# An antibody Fv against the acidic flank of a bacterial response regulator

The site on this bacterial response regulator posed an awkward chemical problem. Its helices and loops displayed carboxylates and glutamines among a few nonpolar side chains, and polar groups give up water readily only when a partner offers something comparable in return.

Target sequence: MKPKVLYVEDNKANLDLVKAIFRRRPELELISATDATVGIEMAQDQLPSLILMDINLPGMNGMDAFQRLREIQETQDIPVIALSANAMRSDIQACLDMGFAAYITKPIQIKEFLDKLDSILKP

Starting Fv: VH: QVQLKESGPGILQPSQTLSLTCSFSGFSLYNYGMIISWIRQPSGKGLEWLAHIRYADKAYYNPSLKSRLKISKDTSNNQVFLKITSVDTADTATYYCVQMRYDYWGQGTSVTVSS VL: DIVLTQSPGSLAVSLGQRATISCRASESVTDLFNNRLHWYQQKPGQPPKLLIYRASKRASGIPDRFSGSGSRTDFTLTINPVEADDVATYYCQQDLKEIYTFGAGTKLEIK

The predicted pose of the binder on its target:
């Protein structure tokens, strides 16, 4: 069974970029949701090994989605990477202090993205 | 492909400690959503959950058996272990290791506690 | 410990008819997010197989003649229509707060 990575992202262009990057990791299955509510349900049903969470989502934002994931038995241990255009050091540290496994600033740099993905998924 | 395999002593005597090993392949304990459970079934009887362990070493135990149970893992070797102390004939059963969230069951290992 | 009481203990159903199996929990197994009640099928000599999870969701590969319903303390597994391949023992299982229990099982036979 291929490990699944769930990407929660409402922007089609960003989703297409990450799909293209994942062609370099054919051993992984990318699944996606366009809003946090659907993403949380998919995480419970499909049990991804990693969640890529866009912080700036319409409706329930990625920070609230993270807290919800931590309250649910199925998803509470799944590592979550925050993705955001916000590069302020204090905001990055606040996310890491909340328990996000990593923080990636947009625009996505492919090497950094793959290095962080690998560090979390590779034993 | 996912495989789980139980191993144990087959037969032991009352008062001994039962040691069981679950070895698995096709997935990793580094999968943070992964939980491995031990479930037993005496011949012709129902299912009884014993314990499970999460990736982060959080363990949960059947409250009625908790004082006799210890679950642990070796993440680098893809193994989960269960010990049951002070066995008696009531512990005779088939023992399964299970990844219940994906519905993967081992074939089971038979354990008989002879009187 | 949450006790799950299944009824009936056994039933015999004609091919093509409906089988209904009840599971009653000693306290609610519905948390804020989910019905934490699941159904397994076990055929002789085999480990159990998941049929229904979170009360009403069919597991992968399970035909739609299997359905589940209920909430809180009262849950039902329905098999309609019953086929010969359905001869098995059926167990409900709950996992509220990481402490799992199983019902005693319901044996389904074809009459």
């Amino acid at each position: 069974m291929k490990p699944k990575v769930l990407y929660v992202e409402d922007n089609k262009a960003n989703l297409d970029l990450v799909k293209a990057i994942f062609r370099r990791r054919p051993e992984l299955e990318l699944i996606s949701a366009t809003d946090a509510t659907v993403g949380i349900e998919m995480a419970q049903d499909q049990l991804p090994s990693l969640i890529l969470m866009d912080i700036n989502l319409p409706g329930m934002n990625g920070m609230d989605a993270f807290q919800r994931l931590r309250e649910i038995q199925e998803t509470q241990d799944i590592p979550v990477i925050a993705l955001s255009a916000n590069a302020m050091r204090s905001d990055i540290q606040a996310c890491l202090d909340m328990g996000f496994a990593a923080y990636i600033t947009k625009p996505i740099q492919i090497k950094e993205f793959l290095d962080k993905l690998d560090s979390i998924l590779k034993p | 492909q996912v495989q789980l395999k139980e191993s144990g002593p087959g037969i032991l005597q009352p008062s001994q400690t039962l040691s069981l090993t679950c070895s698995f392949s096709g997935f990793s304990l580094y999968n943070y959503g992964m939980i491995i459970s031990w479930i037993r079934q005496p011949s012709g009887k129902g299912l009884e959950w014993l314990a499970h362990i999460r990736y982060a070493d959080k363990a949960y135990y059947n409250p009625s058996l908790k004082s006799r149970l210890k679950i642990s893992k070796d993440t680098s070797n893809n193994q989960v272990f269960l010990k049951i102390t002070s066995v008696d004939t009531a512990d005779t059963a088939t023992y399964y290791c299970v990844q219940m969230r994906y519905d993967y069951w081992g074939q089971g290992t038979s354990v008989t506690v002879s009187s | 410990d949450i006790v799950l009481t299944q009824s009936p203990g056994s039933l015999a159903v004609s091919l093509g008819q409906r089988a209904t199996i009840s599971c009653r929990a000693s306290e609610s197994v519905t948390d804020l997010f989910n019905n934490r009640l699941h159904w397994y099928q076990q055929k002789p000599g085999q480990p159990p197989k998941l049929l229904i999870y979170r009360a009403s969701k069919r597991a992968s590969g399970i035909p739609d003649r299997f359905s589940g319903s209920g909430s809180r303390t009262d849950f039902t597994l329905t098999i309609n229509p019953v086929e010969a391949d359905d001869v098995a023992t059926y167990y409900c299982q709950q996992d509220l707060k990481e402490i799992y229990t199983f019902g005693a099982g319901t044996k389904l036979e074809i009459k």

HC and LC mark the antibody's heavy and light chains, each numbered sequentially, and residues without a prefix belong to the target. All structures here were modeled, so every effect on binding is a prediction and none a measurement.

In the starting model, the LC faced E41, Q44 and D45 and the stretch from R68 to E74. The HC reached L47, the loop from Q73 to P79, and both ends of the target chain. Each mutant was built on the best design so far and compared with it.

## CDR-L2 and the acidic helix

LC R54L was predicted to be neutral. The arginine had formed salt bridges with E41 and D45, whereas leucine only grazed Q44 and E74. Exposed ion pairs often gain little over hydration, which may explain why these seemed dispensable. The starting design stayed in place.

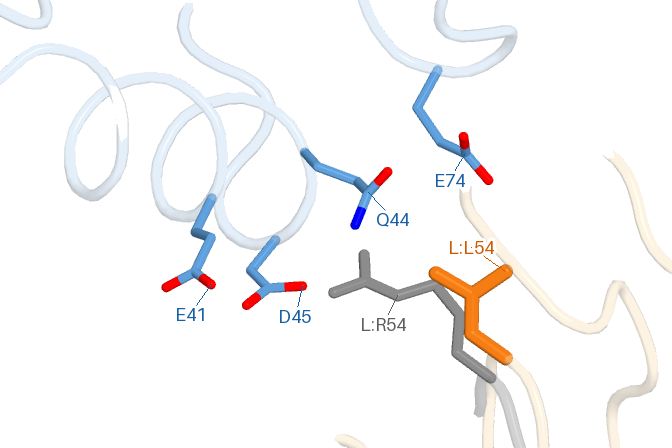
LC R54L near E41, Q44, D45 and E74, with the old side chain in gray, the new one in orange and target residues in blue. Here and below, any dashes link polar atoms that lie close in one sampled model; some don't hold up in repeat predictions, and the text doesn't count them.

## The heavy-chain loops and the rim of the site

HC Y32A ranked about level with the start and was not kept. The CDR-H1 tyrosine had rested against P79 and I120, while alanine touched D77 instead. An aromatic ring was apparently not required here.

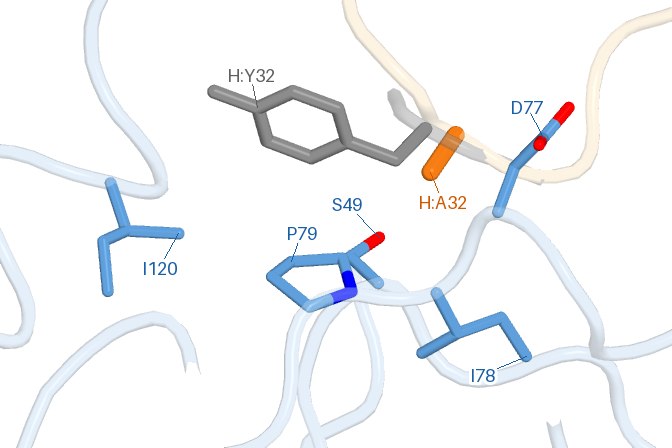
HC Y32A with S49, D77, I78, P79 and I120.

The pair HC Y32Q and HC R54Q was predicted to be deleterious. HC Q32 lay against S49 and P79. In CDR-H2, HC R54 had hydrogen-bonded to the Q73 backbone, leaned on Q76 and paired with D77, but glutamine barely reached D77. HC K58 picked up a salt bridge to D77, while HC R101 lost its bond to the E74 backbone and LC K57 its bridge to D45. Loss of the arginine was a plausible cause, though the two changes were not separated.

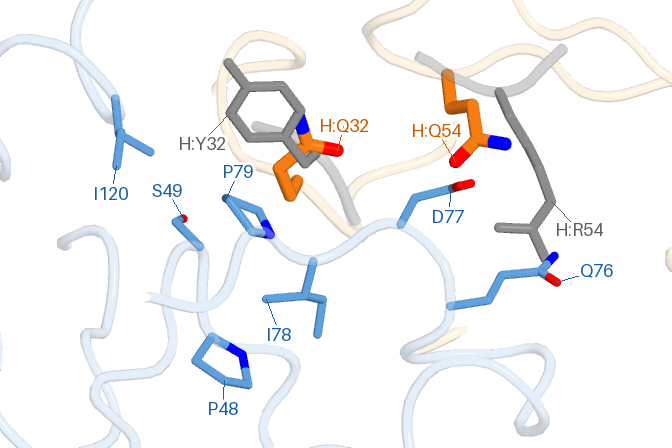
HC Y32Q and HC R54Q with target residues including S49, Q76, D77, P79 and I120.

HC Y104I had no appreciable predicted effect and was set aside. Tyrosine and isoleucine alike only brushed M1 from this CDR-H3 position, although LC R54 newly settled against Q44.

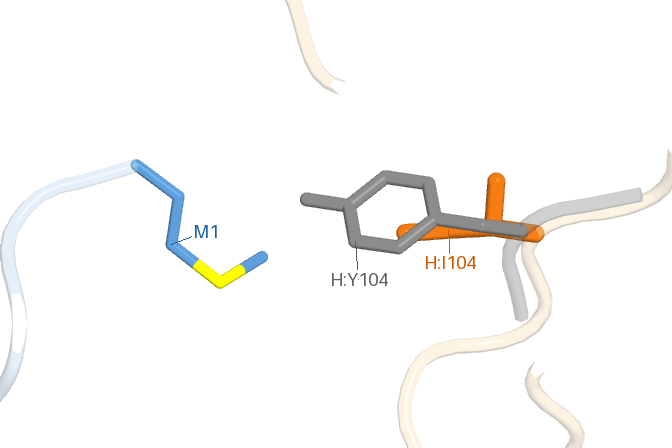
HC Y104I beside M1.

HC Y32R ranked better and became the best design so far. Arginine kept the contact with P79 and gave up I120. LC R54 again lay against Q44, but it had also done so in the neutral HC Y104I mutant, so the contacts did not account for the gain. Added positive charge near an acidic loop may have helped, though the new arginine formed no salt bridge.

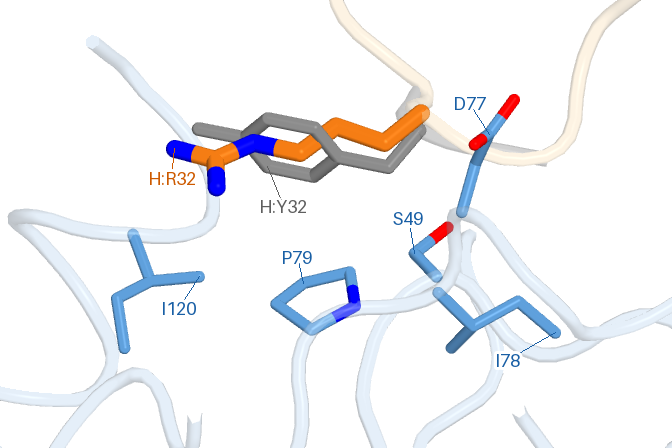
HC Y32R with S49, D77, I78, P79 and I120.

## The light-chain face, from D45 to E74

The mutant carrying LC F33N and LC Y53H was expected to be a weaker binder. The CDR-L1 phenylalanine had covered R68, E71 and I72, and the smaller, polar asparagine found no lasting contact. At framework position LC 53, histidine scarcely met D45, to which tyrosine had hydrogen-bonded. LC N34 and LC R54 also lost hydrogen bonds to Q44, and HC Y104 left M1. Either change could have been responsible.

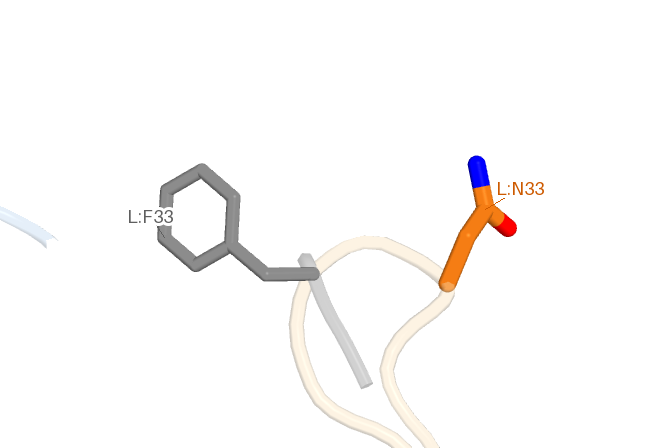
LC F33N, with the old binder laid onto the new pose and no target residue near enough to draw.

LC D95R ranked far worse. The CDR-L3 aspartate had bonded to Q73 through its backbone while holding its charge close to E74. Arginine might have seemed a better neighbor for a glutamate, yet the mutant could not be placed on the target with confidence, leaving no new contacts to interpret.

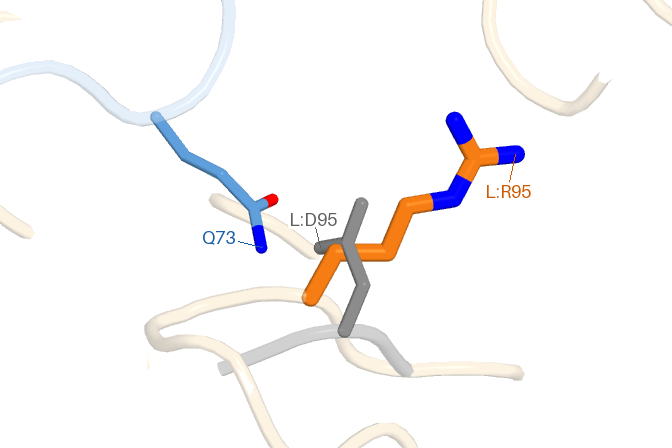
LC D95R beside Q73.

For LC Y53P, the predicted effect was negative. Proline had no hydroxyl to offer D45 and made no stable target contact. Nearby, LC R54 lost its hydrogen bond to Q44 and LC K57 its salt bridge to D45. Both replacements of this tyrosine had now removed its bond to D45, although proline may also have distorted the backbone leading into CDR-L2.

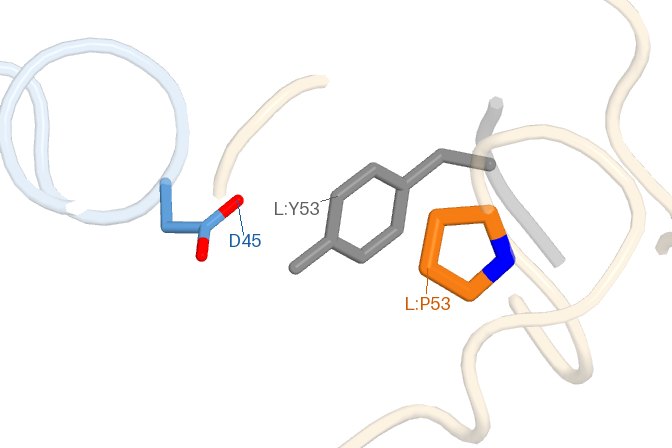
LC Y53P beside D45.

LC D95Q was predicted to be strongly deleterious. Glutamine removed the like charge next to E74 without adding a positive one, but again no reliable binding mode emerged. Since both replacements fared so poorly, the aspartate may have had a structural role, perhaps shaping the loop that presented its backbone to Q73.

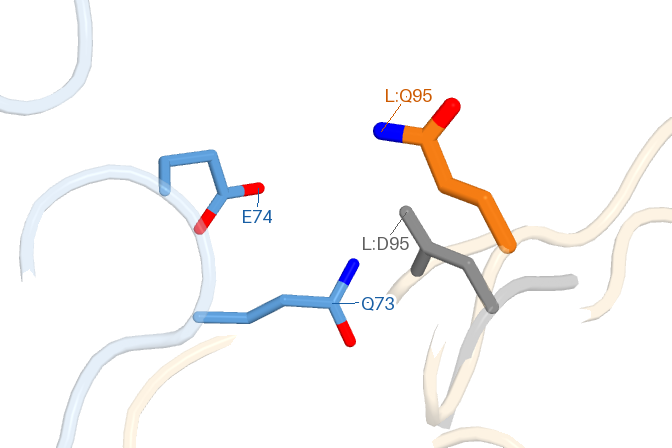
LC D95Q with Q73 and E74.

LC R36Y was expected to be a much weaker binder. This CDR-L1 arginine had lain against Q73 and formed a salt bridge with E74, and the tyrosine mutant gave no trustworthy complex. Tyrosine could not supply that countercharge, suggesting that this ion pair mattered more than those of LC R54.

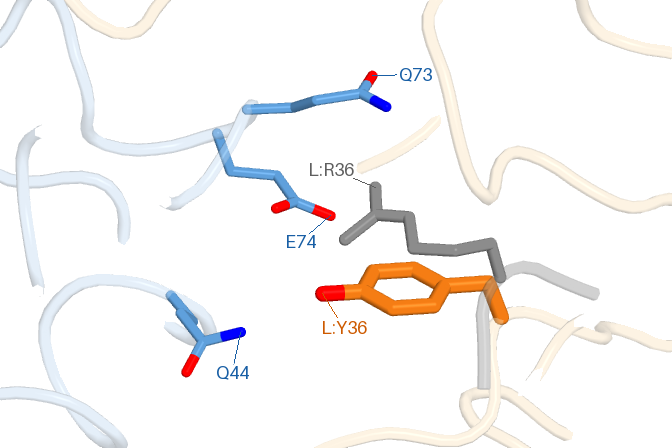
LC R36Y with Q44, Q73 and E74.

## The heavy chain between L47 and I78

HC G33N was predicted to be beneficial and was carried forward alongside HC Y32R. Glycine had hardly touched I78, whereas asparagine packed against it and hydrogen-bonded to the E74 backbone. A small amide probably suited this spot by filling space while satisfying a main-chain polar group.

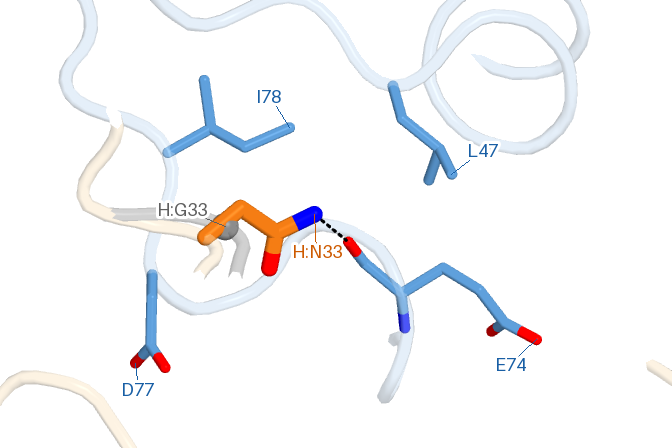
HC G33N with L47, E74, D77 and I78.

Together, HC Y102R and LC L32S ranked better, and both joined the best design so far. In CDR-H3, arginine preserved the tyrosine's packing on L47 and its hydrogen bond to that residue's backbone, but dropped M1. Neither leucine nor serine at LC 32 held a target contact, and LC K97 lost its backbone bond to Q73. The contacts offered no clear explanation. Extra positive charge or removal of an unused hydrophobic side chain might have helped, but neither change was tried alone.

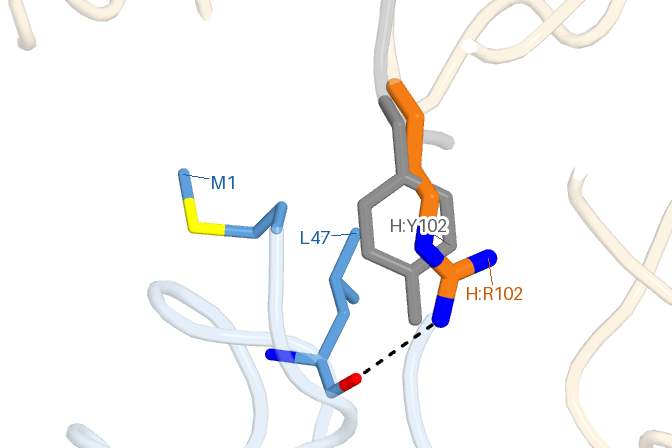
HC Y102R with M1 and L47.

## The CDR2 loops and their carboxylate partners

The predicted effect of HC R54E was strongly negative. Glutamate lost the arginine's contacts with Q73, Q76 and D77 and put a like charge beside D77. HC N33 gained contact with L47 and LC K97 regained its bond to Q73, while LC K57 stopped packing on D45. Repulsion on top of lost attraction was the likely reason, consistent with the milder setback of the mutant containing HC R54Q.

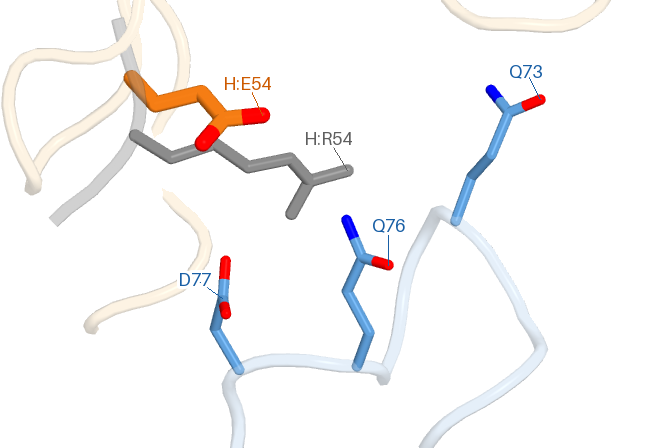
HC R54E with Q73, Q76 and D77.

LC R54Y ranked about the same and was not adopted. Tyrosine traded the arginine's contacts with E41, Q44 and D45 for packing and a hydrogen bond at E74. LC K97 recovered its bond to Q73, while LC F33 slipped off R68 and LC K57 lost packing on D45. As with leucine, the position appeared tolerant.

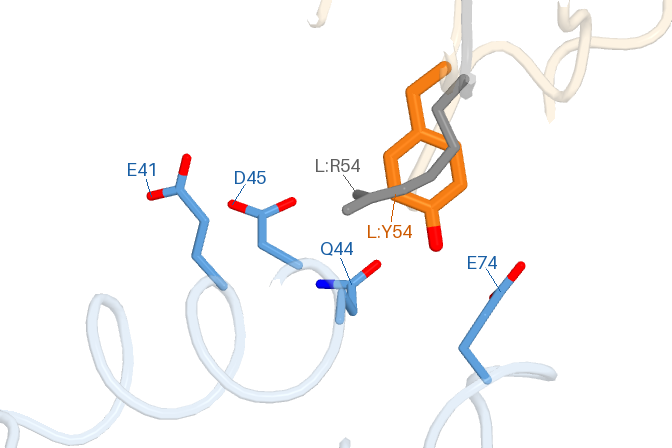
LC R54Y with E41, Q44, D45 and E74.

HC Y55N was predicted to be neutral and was left out. Asparagine sat against D77, which tyrosine had only skimmed, but the closer contact brought no evident advantage.

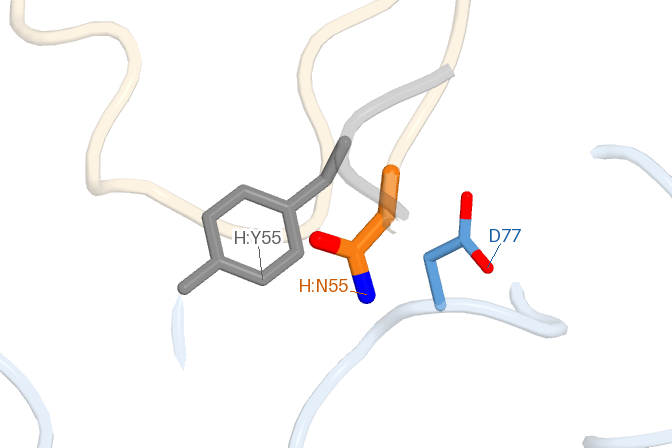
HC Y55N beside D77.

## The assembled interface

The best design overall carried HC Y32R, HC G33N, HC Y102R and LC L32S. It ranked far better than the start, with a confidently modeled interface. In that model HC N33 retained its packing on I78, though its hydrogen bond to E74 was not seen.

Final Fv: VH: QVQLKESGPGILQPSQTLSLTCSFSGFSLYNRNMIISWIRQPSGKGLEWLAHIRYADKAYYNPSLKSRLKISKDTSNNQVFLKITSVDTADTATYYCVQMRRDYWGQGTSVTVSS VL: DIVLTQSPGSLAVSLGQRATISCRASESVTDSFNNRLHWYQQKPGQPPKLLIYRASKRASGIPDRFSGSGSRTDFTLTINPVEADDVATYYCQQDLKEIYTFGAGTKLEIK

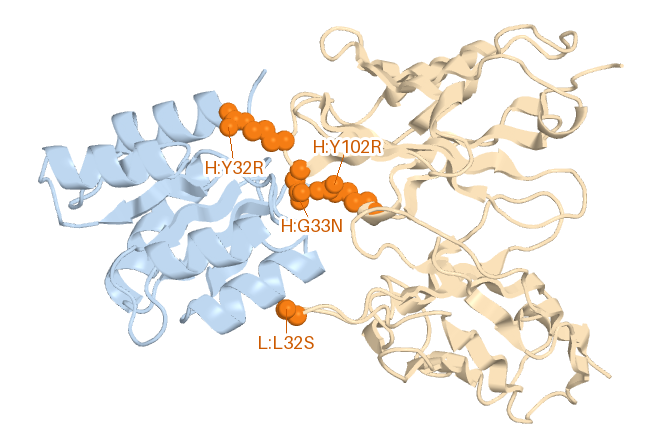
The whole final complex, with the target in pale blue, the binder in pale orange and side chains that differ from the start as orange spheres.

The predictions favored a binder that gripped the Q73 to D77 loop from both chains, with arginine at LC 36 for E74, arginine at HC 54 for D77, and aspartate retained at LC 95. They also favored tyrosine at LC 53 for D45 and asparagine at HC 33 against I78, with arginine at HC 32 over P79. Phenylalanine at LC 33 over I72 and arginine at HC 102 against L47 were supported only by paired changes, and HC R101 and LC K57 made contacts that were never tested directly. LC 54, HC 55 and HC 104 accepted the replacements tried.

By these predictions, the things to avoid were an acid facing D77, loss of the countercharge at E74, proline at LC 53, and replacing LC D95 merely because its charge looked mismatched.